A tyrosine sits at the end of a helix in the target, an HPt domain-containing protein from Leucothrix, beside a patch of leucines, methionines and phenylalanines edged with acidic residues. A 65-residue minibinder is modelled against this site. The structures and binding effects described here may be plausible, but they are only predictions, and none has been measured.

Target sequence: MDDLLDTATFDGMKELLEDEFPSFLEMFFSENQDALDRIKTGLSDSNADEIRAAAHNLKSSTGYLGAMKLSELAKHMEEKAAAGDISGLDSVYTQAQTMLDTIKTQVS

Starting binder: MSEEEREEAELLRELKEEVLRELAKSKDKKGTGRRALARIRERRPHISKKVLYDLLKYVVHVLIN

In silico complex, binder last:
Amino acid sequence: MDDLLDTATFDGMKELLEDEFPSFLEMFFSENQDALDRIKTGLSDSNADEIRAAAHNLKSSTGYLGAMKLSELAKHMEEKAAAGDISGLDSVYTQAQTMLDTIKTQVS
Amino acid sequence: MSEEEREEAELLRELKEEVLRELAKSKDKKGTGRRALARIRERRPHISKKVLYDLLKYVVHVLIN
Repeated sequence: MDDLLDTATFDGMKELLEDEFPSFLEMFFSENQDALDRIKTGLSDSNADEIRAAAHNLKSSTGYLGAMKLSELAKHMEEKAAAGDISGLDSVYTQAQTMLDTIKTQVS
Repeated sequence: MSEEEREEAELLRELKEEVLRELAKSKDKKGTGRRALARIRERRPHISKKVLYDLLKYVVHVLIN
């Protein structure tokens, strides 16, 4: 079983969405890349509220599709940012970006 | 919330309900989901990408998870 997005879920999405699957993936990756970019900007600006809001969006979107390791990283960033503590989140952000990139490679 | 946003939220709710009603009638959930989505796209060829994407996320969540 794949740690990031299991094969059964991926195959089920392909079967369900047929012709819409490429467009769905494009929008999924665009939405989640936007959230990661906002987290990166928030880290650069020390803007905890922006990190929290963007991490919330990333958590929700990836959770809908069962990308649960990525969703858990997003939840961690959301919780830390909500507490006003952004220390160490550069590393977590980098892990999250790597996970999204890996998922993208898997489904391409 | 603008009037356009309200109208899109209502449309999304109606489309979700339509899909759920079709699923309740069928033992072939994924096939029924595919056909319902196809009918909605054919009936509404100008549906906004956002509404369609939100509908697809919902249907994937309900049927695949």

The binder's helix 3 lies along the nonpolar patch, which includes target M13, L17, F24 and L65, and reaches the tyrosine, target Y64. From helix 2, binder R34 and R41 pair with target E18 and E20. Each design is made from the current lead and compared with it, beginning with the starting binder. Edits always refer to the binder.

What happens when K50->R and Y53->F are made together in helix 3?

Prediction: Binding is reduced. Binder K50 only grazes target M27, while binder Y53 rests against target F24, M27, F28 and E31 and hydrogen-bonds to E31. Phenylalanine lacks the hydroxyl for that bond, but the variant cannot be placed reliably, and neither edit can be singled out.

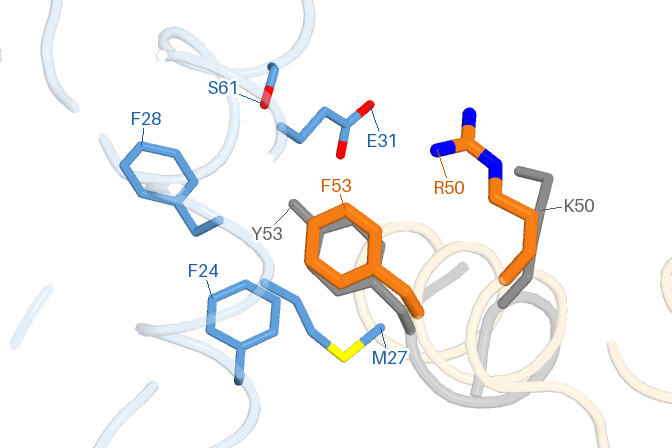
Y53->F and K50->R near target F24, M27, F28 and E31, with old side chains gray, new ones orange and target residues blue. Here and below, any dashes link polar atoms that lie close in one sampled model; a bond that most other predictions lack is treated as absent in the text.

How does R34->M, in helix 2, fare?

Prediction: It is predicted to diminish binding greatly, and the model finds no dependable arrangement. Binder R34 lies against target L16 and forms a salt bridge with target E18. Methionine keeps a long, flexible chain but has no charge, which suggests that the positive tip matters at this acidic edge.

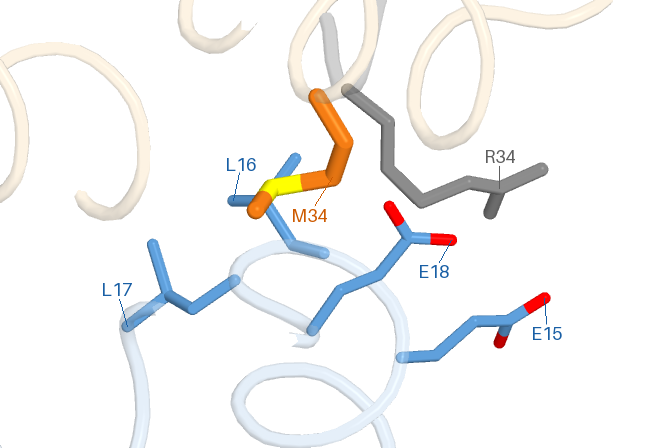
R34->M laid onto the earlier design's pose, near target E15, L16, L17 and E18.

What about K30->R with R34->Y, both in helix 2?

Prediction: This design scores far below the current lead, and its placement is uncertain. Binder K30, which skims target G12, E15 and L16, keeps its charge as arginine. Tyrosine at binder position 34 cannot form the salt bridge to target E18, the likelier cause, although the edits are not separated.

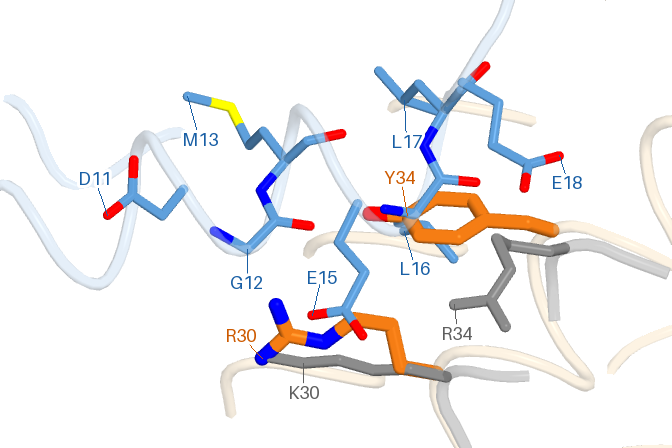
R34->Y and K30->R laid onto the earlier design's pose, near target G12, E15, L16 and E18.

What follows from pairing L37->Y in helix 2 with Y53->F?

Prediction: The pair is predicted to bind worse. Binder L37 only brushes target L16 and L17, and tyrosine adds bulk there, while binder position 53 loses the hydroxyl that meets target E31. With no trustworthy model of the complex, either could be responsible.

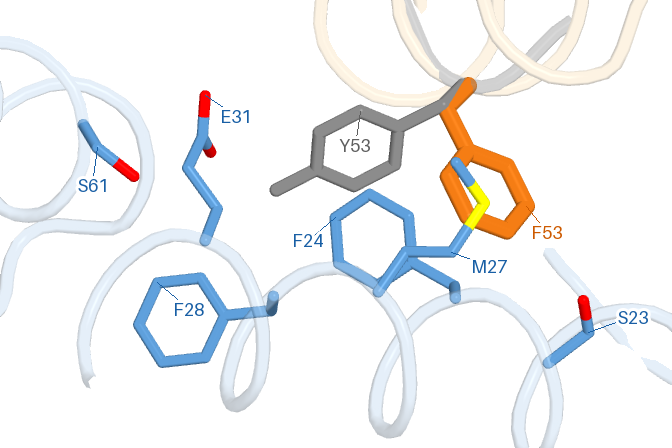
Y53->F laid onto the earlier design's pose, near target F24, M27, F28 and E31.

What does N65->L do at the binder's last residue?

Prediction: Binding is essentially unchanged. The asparagine hydrogen-bonds to the backbone of target Y64, whereas the leucine leans on target T9 and L65. Binder K30 also gains a salt bridge to target E15, and binder K57 reaches target L65. Nonpolar contact seems a roughly even trade for the bond, and the current lead stays.

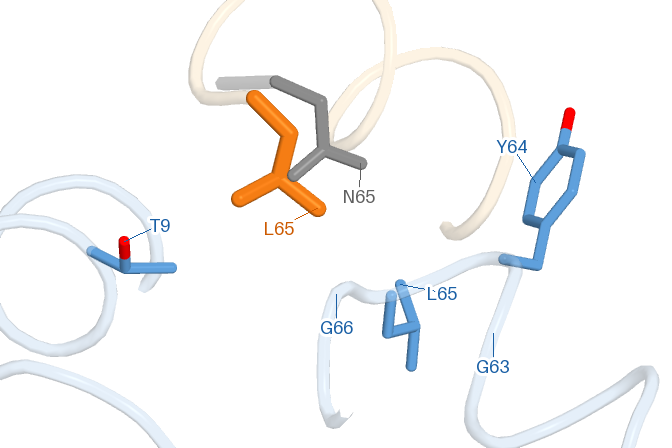
N65->L near target T9, Y64 and L65.

How do R34->M and V60->I, one in each contacting helix, fare together?

Prediction: The design is far inferior by the score and has no reliable placement. Binder V60 sits among target M13, L17 and L65, where isoleucine would add a carbon. Since R34->M alone causes a large predicted loss, this says little about the isoleucine.

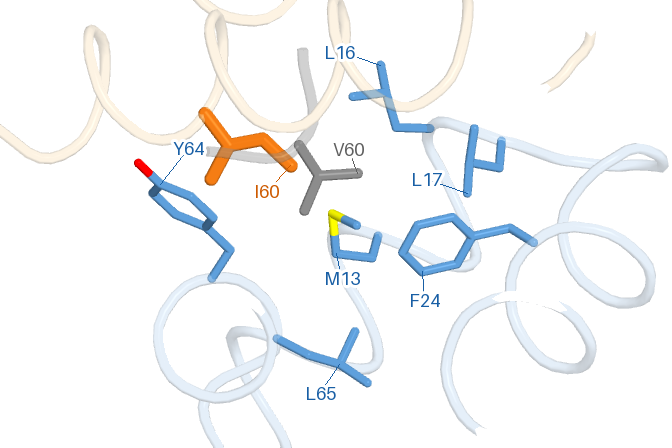
V60->I near target M13, L16, L17, F24 and L65.

What is the effect of K57->H in helix 3?

Prediction: The edit is predicted to diminish binding. Binder K57 runs along target F24 to a salt bridge with target E31. The shorter, mostly neutral histidine touches target Y64 instead, and the binder moves. Binder Y53 and D54 also reach that tyrosine and binder K30 pairs with target E15, but binder Y53 loses target F28 and E31. The gains apparently do not make up for letting go of E31.

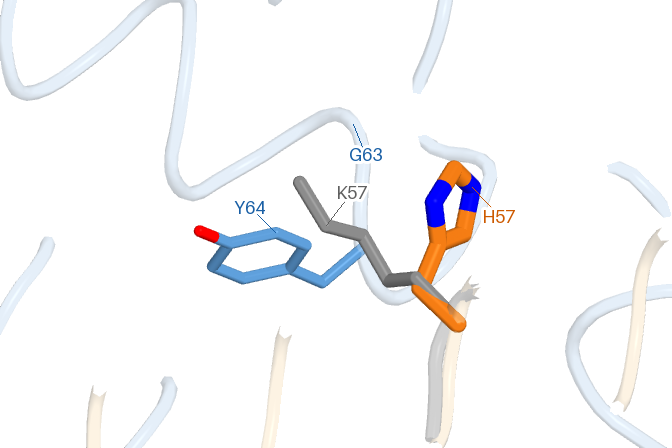
K57->H near target G63 and Y64, with the old binder laid onto the new pose.

What if R34->Y is combined with R41->Q, also in helix 2?

Prediction: Binding is sharply reduced, and the complex cannot be modelled with confidence. The edits remove the charges that pair with target E18 and E20. Every design lacking binder R34 scores far below the current lead, so the glutamine's share is unknown.

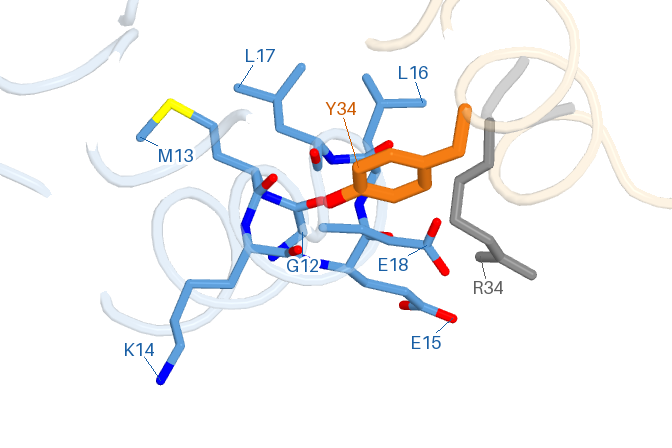
R34->Y laid onto the earlier design's pose, near target E15, L16, L17 and E18.

How does L63->V, near the end of helix 3, fare?

Prediction: It is predicted to boost binding, and the design becomes the current lead. Both side chains touch target L16, and binder K30 gains a salt bridge to target E15. The smaller valine may let the binder settle more comfortably. That salt bridge also appears with N65->L and K57->H, however, so the contacts do not fully explain the gain.

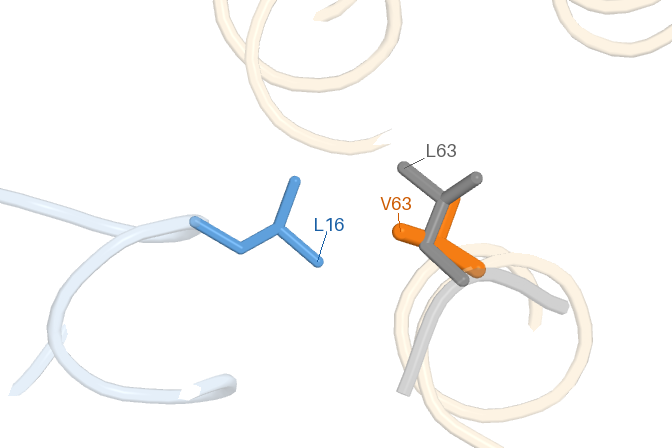
L63->V beside target L16.

What comes of R41->W in helix 2 with N65->H at the tail?

Prediction: This design scores below the current lead. Binder R41, which now pairs with target D19 and E20, becomes a tryptophan that merely grazes target L17 and E20. The histidine gives up the bond to the backbone of target Y64 and finds no lasting partner. The binder repositions: its K49 meets target M27 and E31 and its R34 meets target L17, but its K57 loses target F24 and E31 and its V60 loses target L17. Neither edit can take the blame alone.

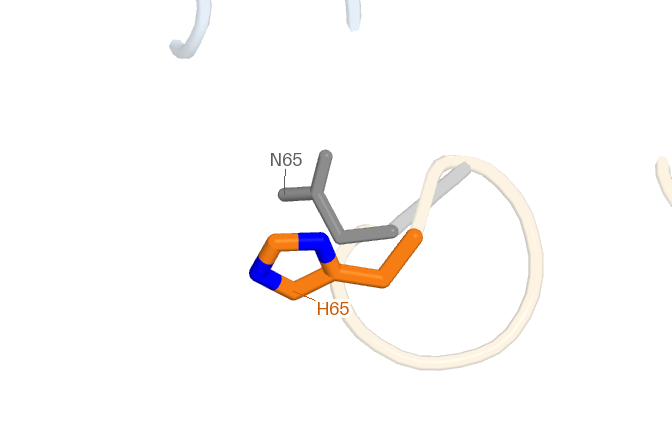
N65->H, with the old binder laid onto the new pose and no target residue close enough to be drawn.

What does V60->A do in helix 3?

Prediction: It is predicted to bind worse. Valine touches target M13, L17 and L65, while alanine reaches only M13. Binder K57 picks up target Y64, but binder N65 loses its bond to that residue's backbone. Alanine probably leaves this nonpolar hollow underfilled.

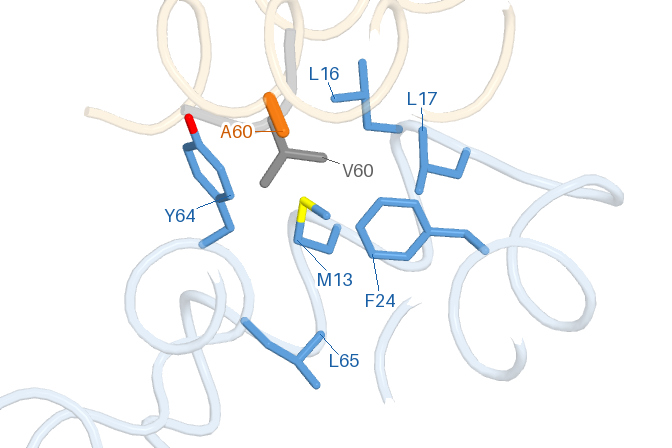
V60->A among target M13, L17, F24 and L65.

What about V60->I together with I64->L, both in helix 3?

Prediction: Binding is improved, and both edits pass into the current lead. Binder I60 keeps the valine's contacts and extends to target F24. At binder position 64, leucine lies against target G12 and M13, where isoleucine met T9, G12 and L16. Better filling of the nonpolar surface is a reasonable inference, but the credit belongs to the pair.

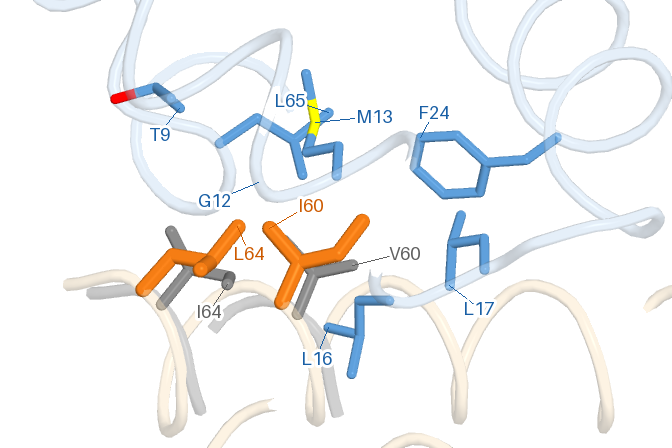
V60->I and I64->L near target T9, G12, M13, L16, L17, F24 and L65.

How does K27->S, in a binder loop, fare?

Prediction: The design scores level with the current lead and is not kept. Neither lysine nor serine holds a contact with the target, so the lost charge has no salt bridge to break.

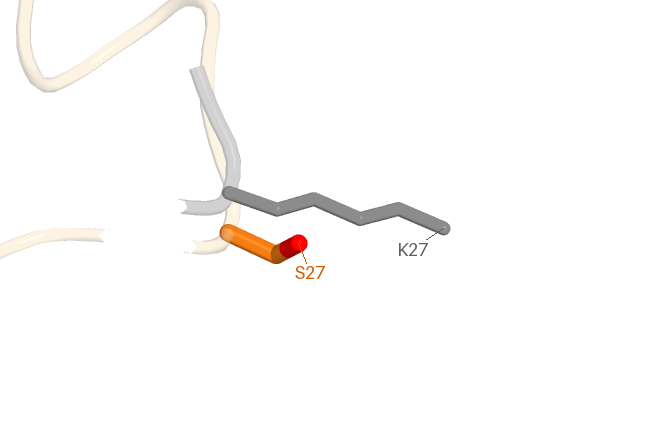
K27->S, with no target residue close enough to be drawn.

What happens with K57->V in helix 3?

Prediction: It is inferior by the score. Valine touches target F24, Y64 and L65 but cannot pair with target E31. Binder Y53 moves its hydrogen bond from target E31 to N32, while binder R41 loses some contact with target E20 and binder L56 loses target L17. New bonds from binder R34 to the backbone of target E15 and L16 do not compensate. As with histidine, losing the hold on E31 appears costly.

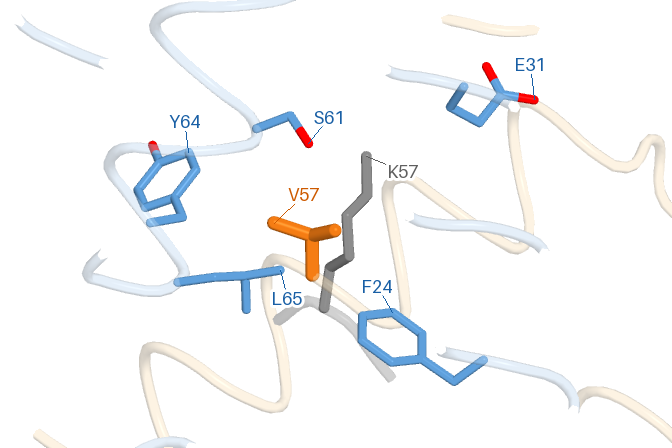
K57->V near target F24, E31, Y64 and L65.

What does Y53->F do on its own?

Prediction: The design is predicted to bind worse. The ring still rests against target F24, M27, F28 and E31, and the only contact lost is the hydrogen bond to E31. This points to the hydroxyl, and it may also account for the earlier pairs containing this edit.

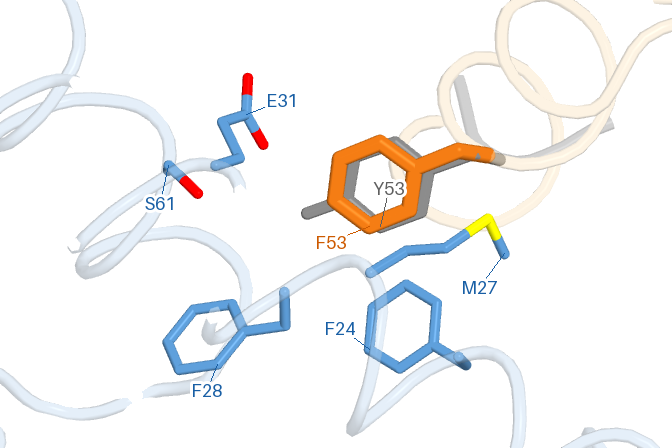
Y53->F near target F24, M27, F28 and E31.

How does L56->Q, in helix 3, fare?

Prediction: It scores above the current lead and takes its place. Glutamine touches target L17 and F24 just as leucine does, and binder I60 loses its contact with target L17. A polar tip might suit a spot so near target E20, but no new bond appears, and the contacts leave the gain unexplained.

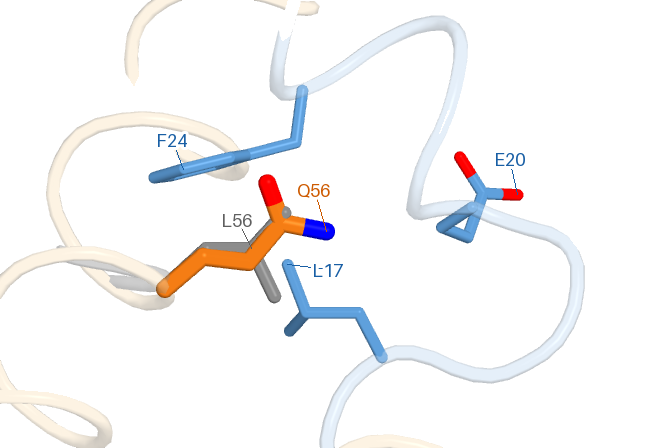
L56->Q near target L17, E20 and F24.

What follows from L37->K in helix 2 with L64->R in helix 3?

Prediction: The pair is predicted to diminish binding greatly. Binder K37 firms up the leucine's faint contact with target L17 and pairs with target E20, to which binder Q56 also hydrogen-bonds. Binder R64 leaves target G12 and M13 for the backbone of target G63. Meanwhile binder R41 loses target D19, and binder N65 loses its bond to target Y64. The new polar links may be poor substitutes for nonpolar contact, though the edits are not tested apart.

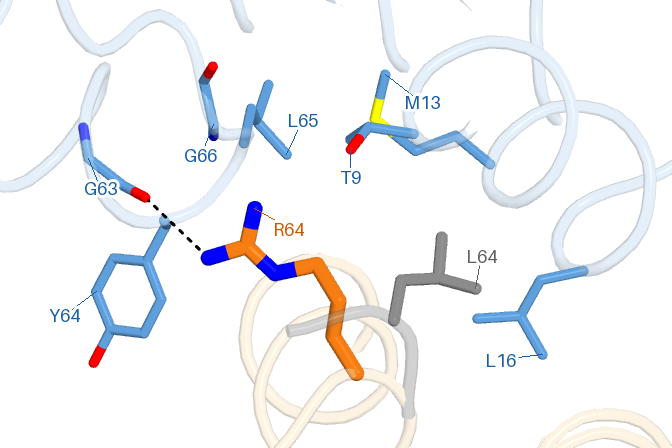
L64->R near target T9, M13, G63 and Y64.

What is the effect of I60->Y in helix 3?

Prediction: Binding is greatly reduced. In the current lead, binder I60 touches target M13, L16 and F24. Tyrosine keeps M13 and L16 but leaves F24, reaching target G12 and T9 and bonding to the backbone of T9. Binder L37 gains target L16 and binder K57 gains target Y64, but binder K30, R41 and V59 lose contacts with target E15, D19 and L16, respectively. The ring is probably too large for the hollow.

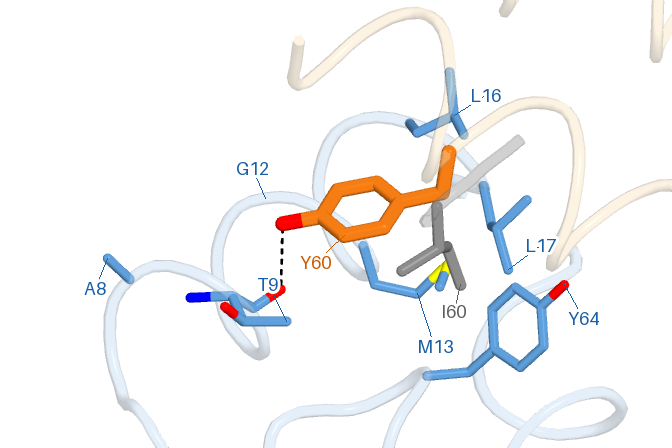
I60->Y near target T9, G12, M13 and L16.

How do R41->L in helix 2 and Y53->H in helix 3 fare together?

Prediction: Binding is about the same, so the current lead stands. Leucine still touches target E20 but gives up the salt bridges to D19 and E20. Histidine keeps a ring against target F24, M27 and F28 and, unlike phenylalanine, still hydrogen-bonds to E31. Both edits seem tolerated, although one could be offsetting the other.

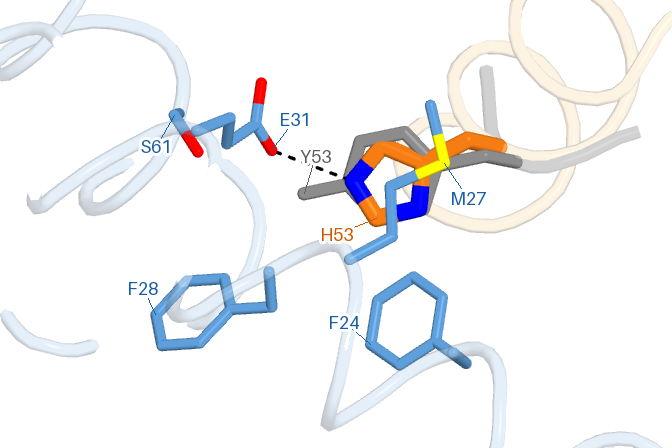
Y53->H near target F24, M27, F28 and E31.

The best design overall carries L56->Q, V60->I, L63->V and I64->L, all in helix 3. It is predicted to bind far better than the starting binder, and its interface is modelled with confidence.

Final binder: MSEEEREEAELLRELKEEVLRELAKSKDKKGTGRRALARIRERRPHISKKVLYDLQKYVIHVVLN

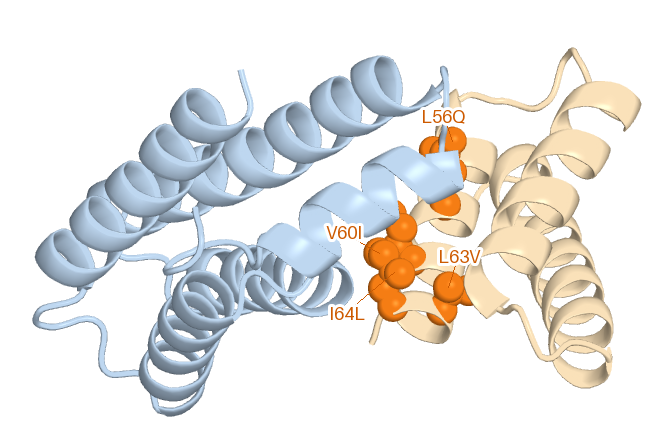
The whole final complex, with the target pale blue, the binder pale orange and the side chains that differ from the start shown as orange spheres.

For this target, the predictions favor a closely fitted nonpolar center with charged and hydrogen-bonding partners around it. Binder position 60 suits a medium, branched side chain against target M13, L16 and F24: alanine appears too small and tyrosine too large. Isoleucine there is favored together with leucine at binder position 64, over target G12 and M13. Valine is preferred to leucine at binder position 63, and glutamine to leucine at 56, for reasons the contacts do not settle.

At the acidic edges, the predictions favor arginine at binder position 34, beside target E15, L16 and E18, and lysine at binder position 57, paired with target E31. Binder position 53 suits a ring that can also hydrogen-bond to that glutamate, either tyrosine or possibly histidine. The charge at binder position 41 looks less essential, and positions 27 and 65 each tolerate the single edit tried.

The predictions argue against removing the charge at binder position 34 or 57, losing the hydrogen bond at 53, and combining positive charges at 37 and 64. Added contacts are no guarantee of better predicted binding when they displace the ones that hold the center and edges of the site.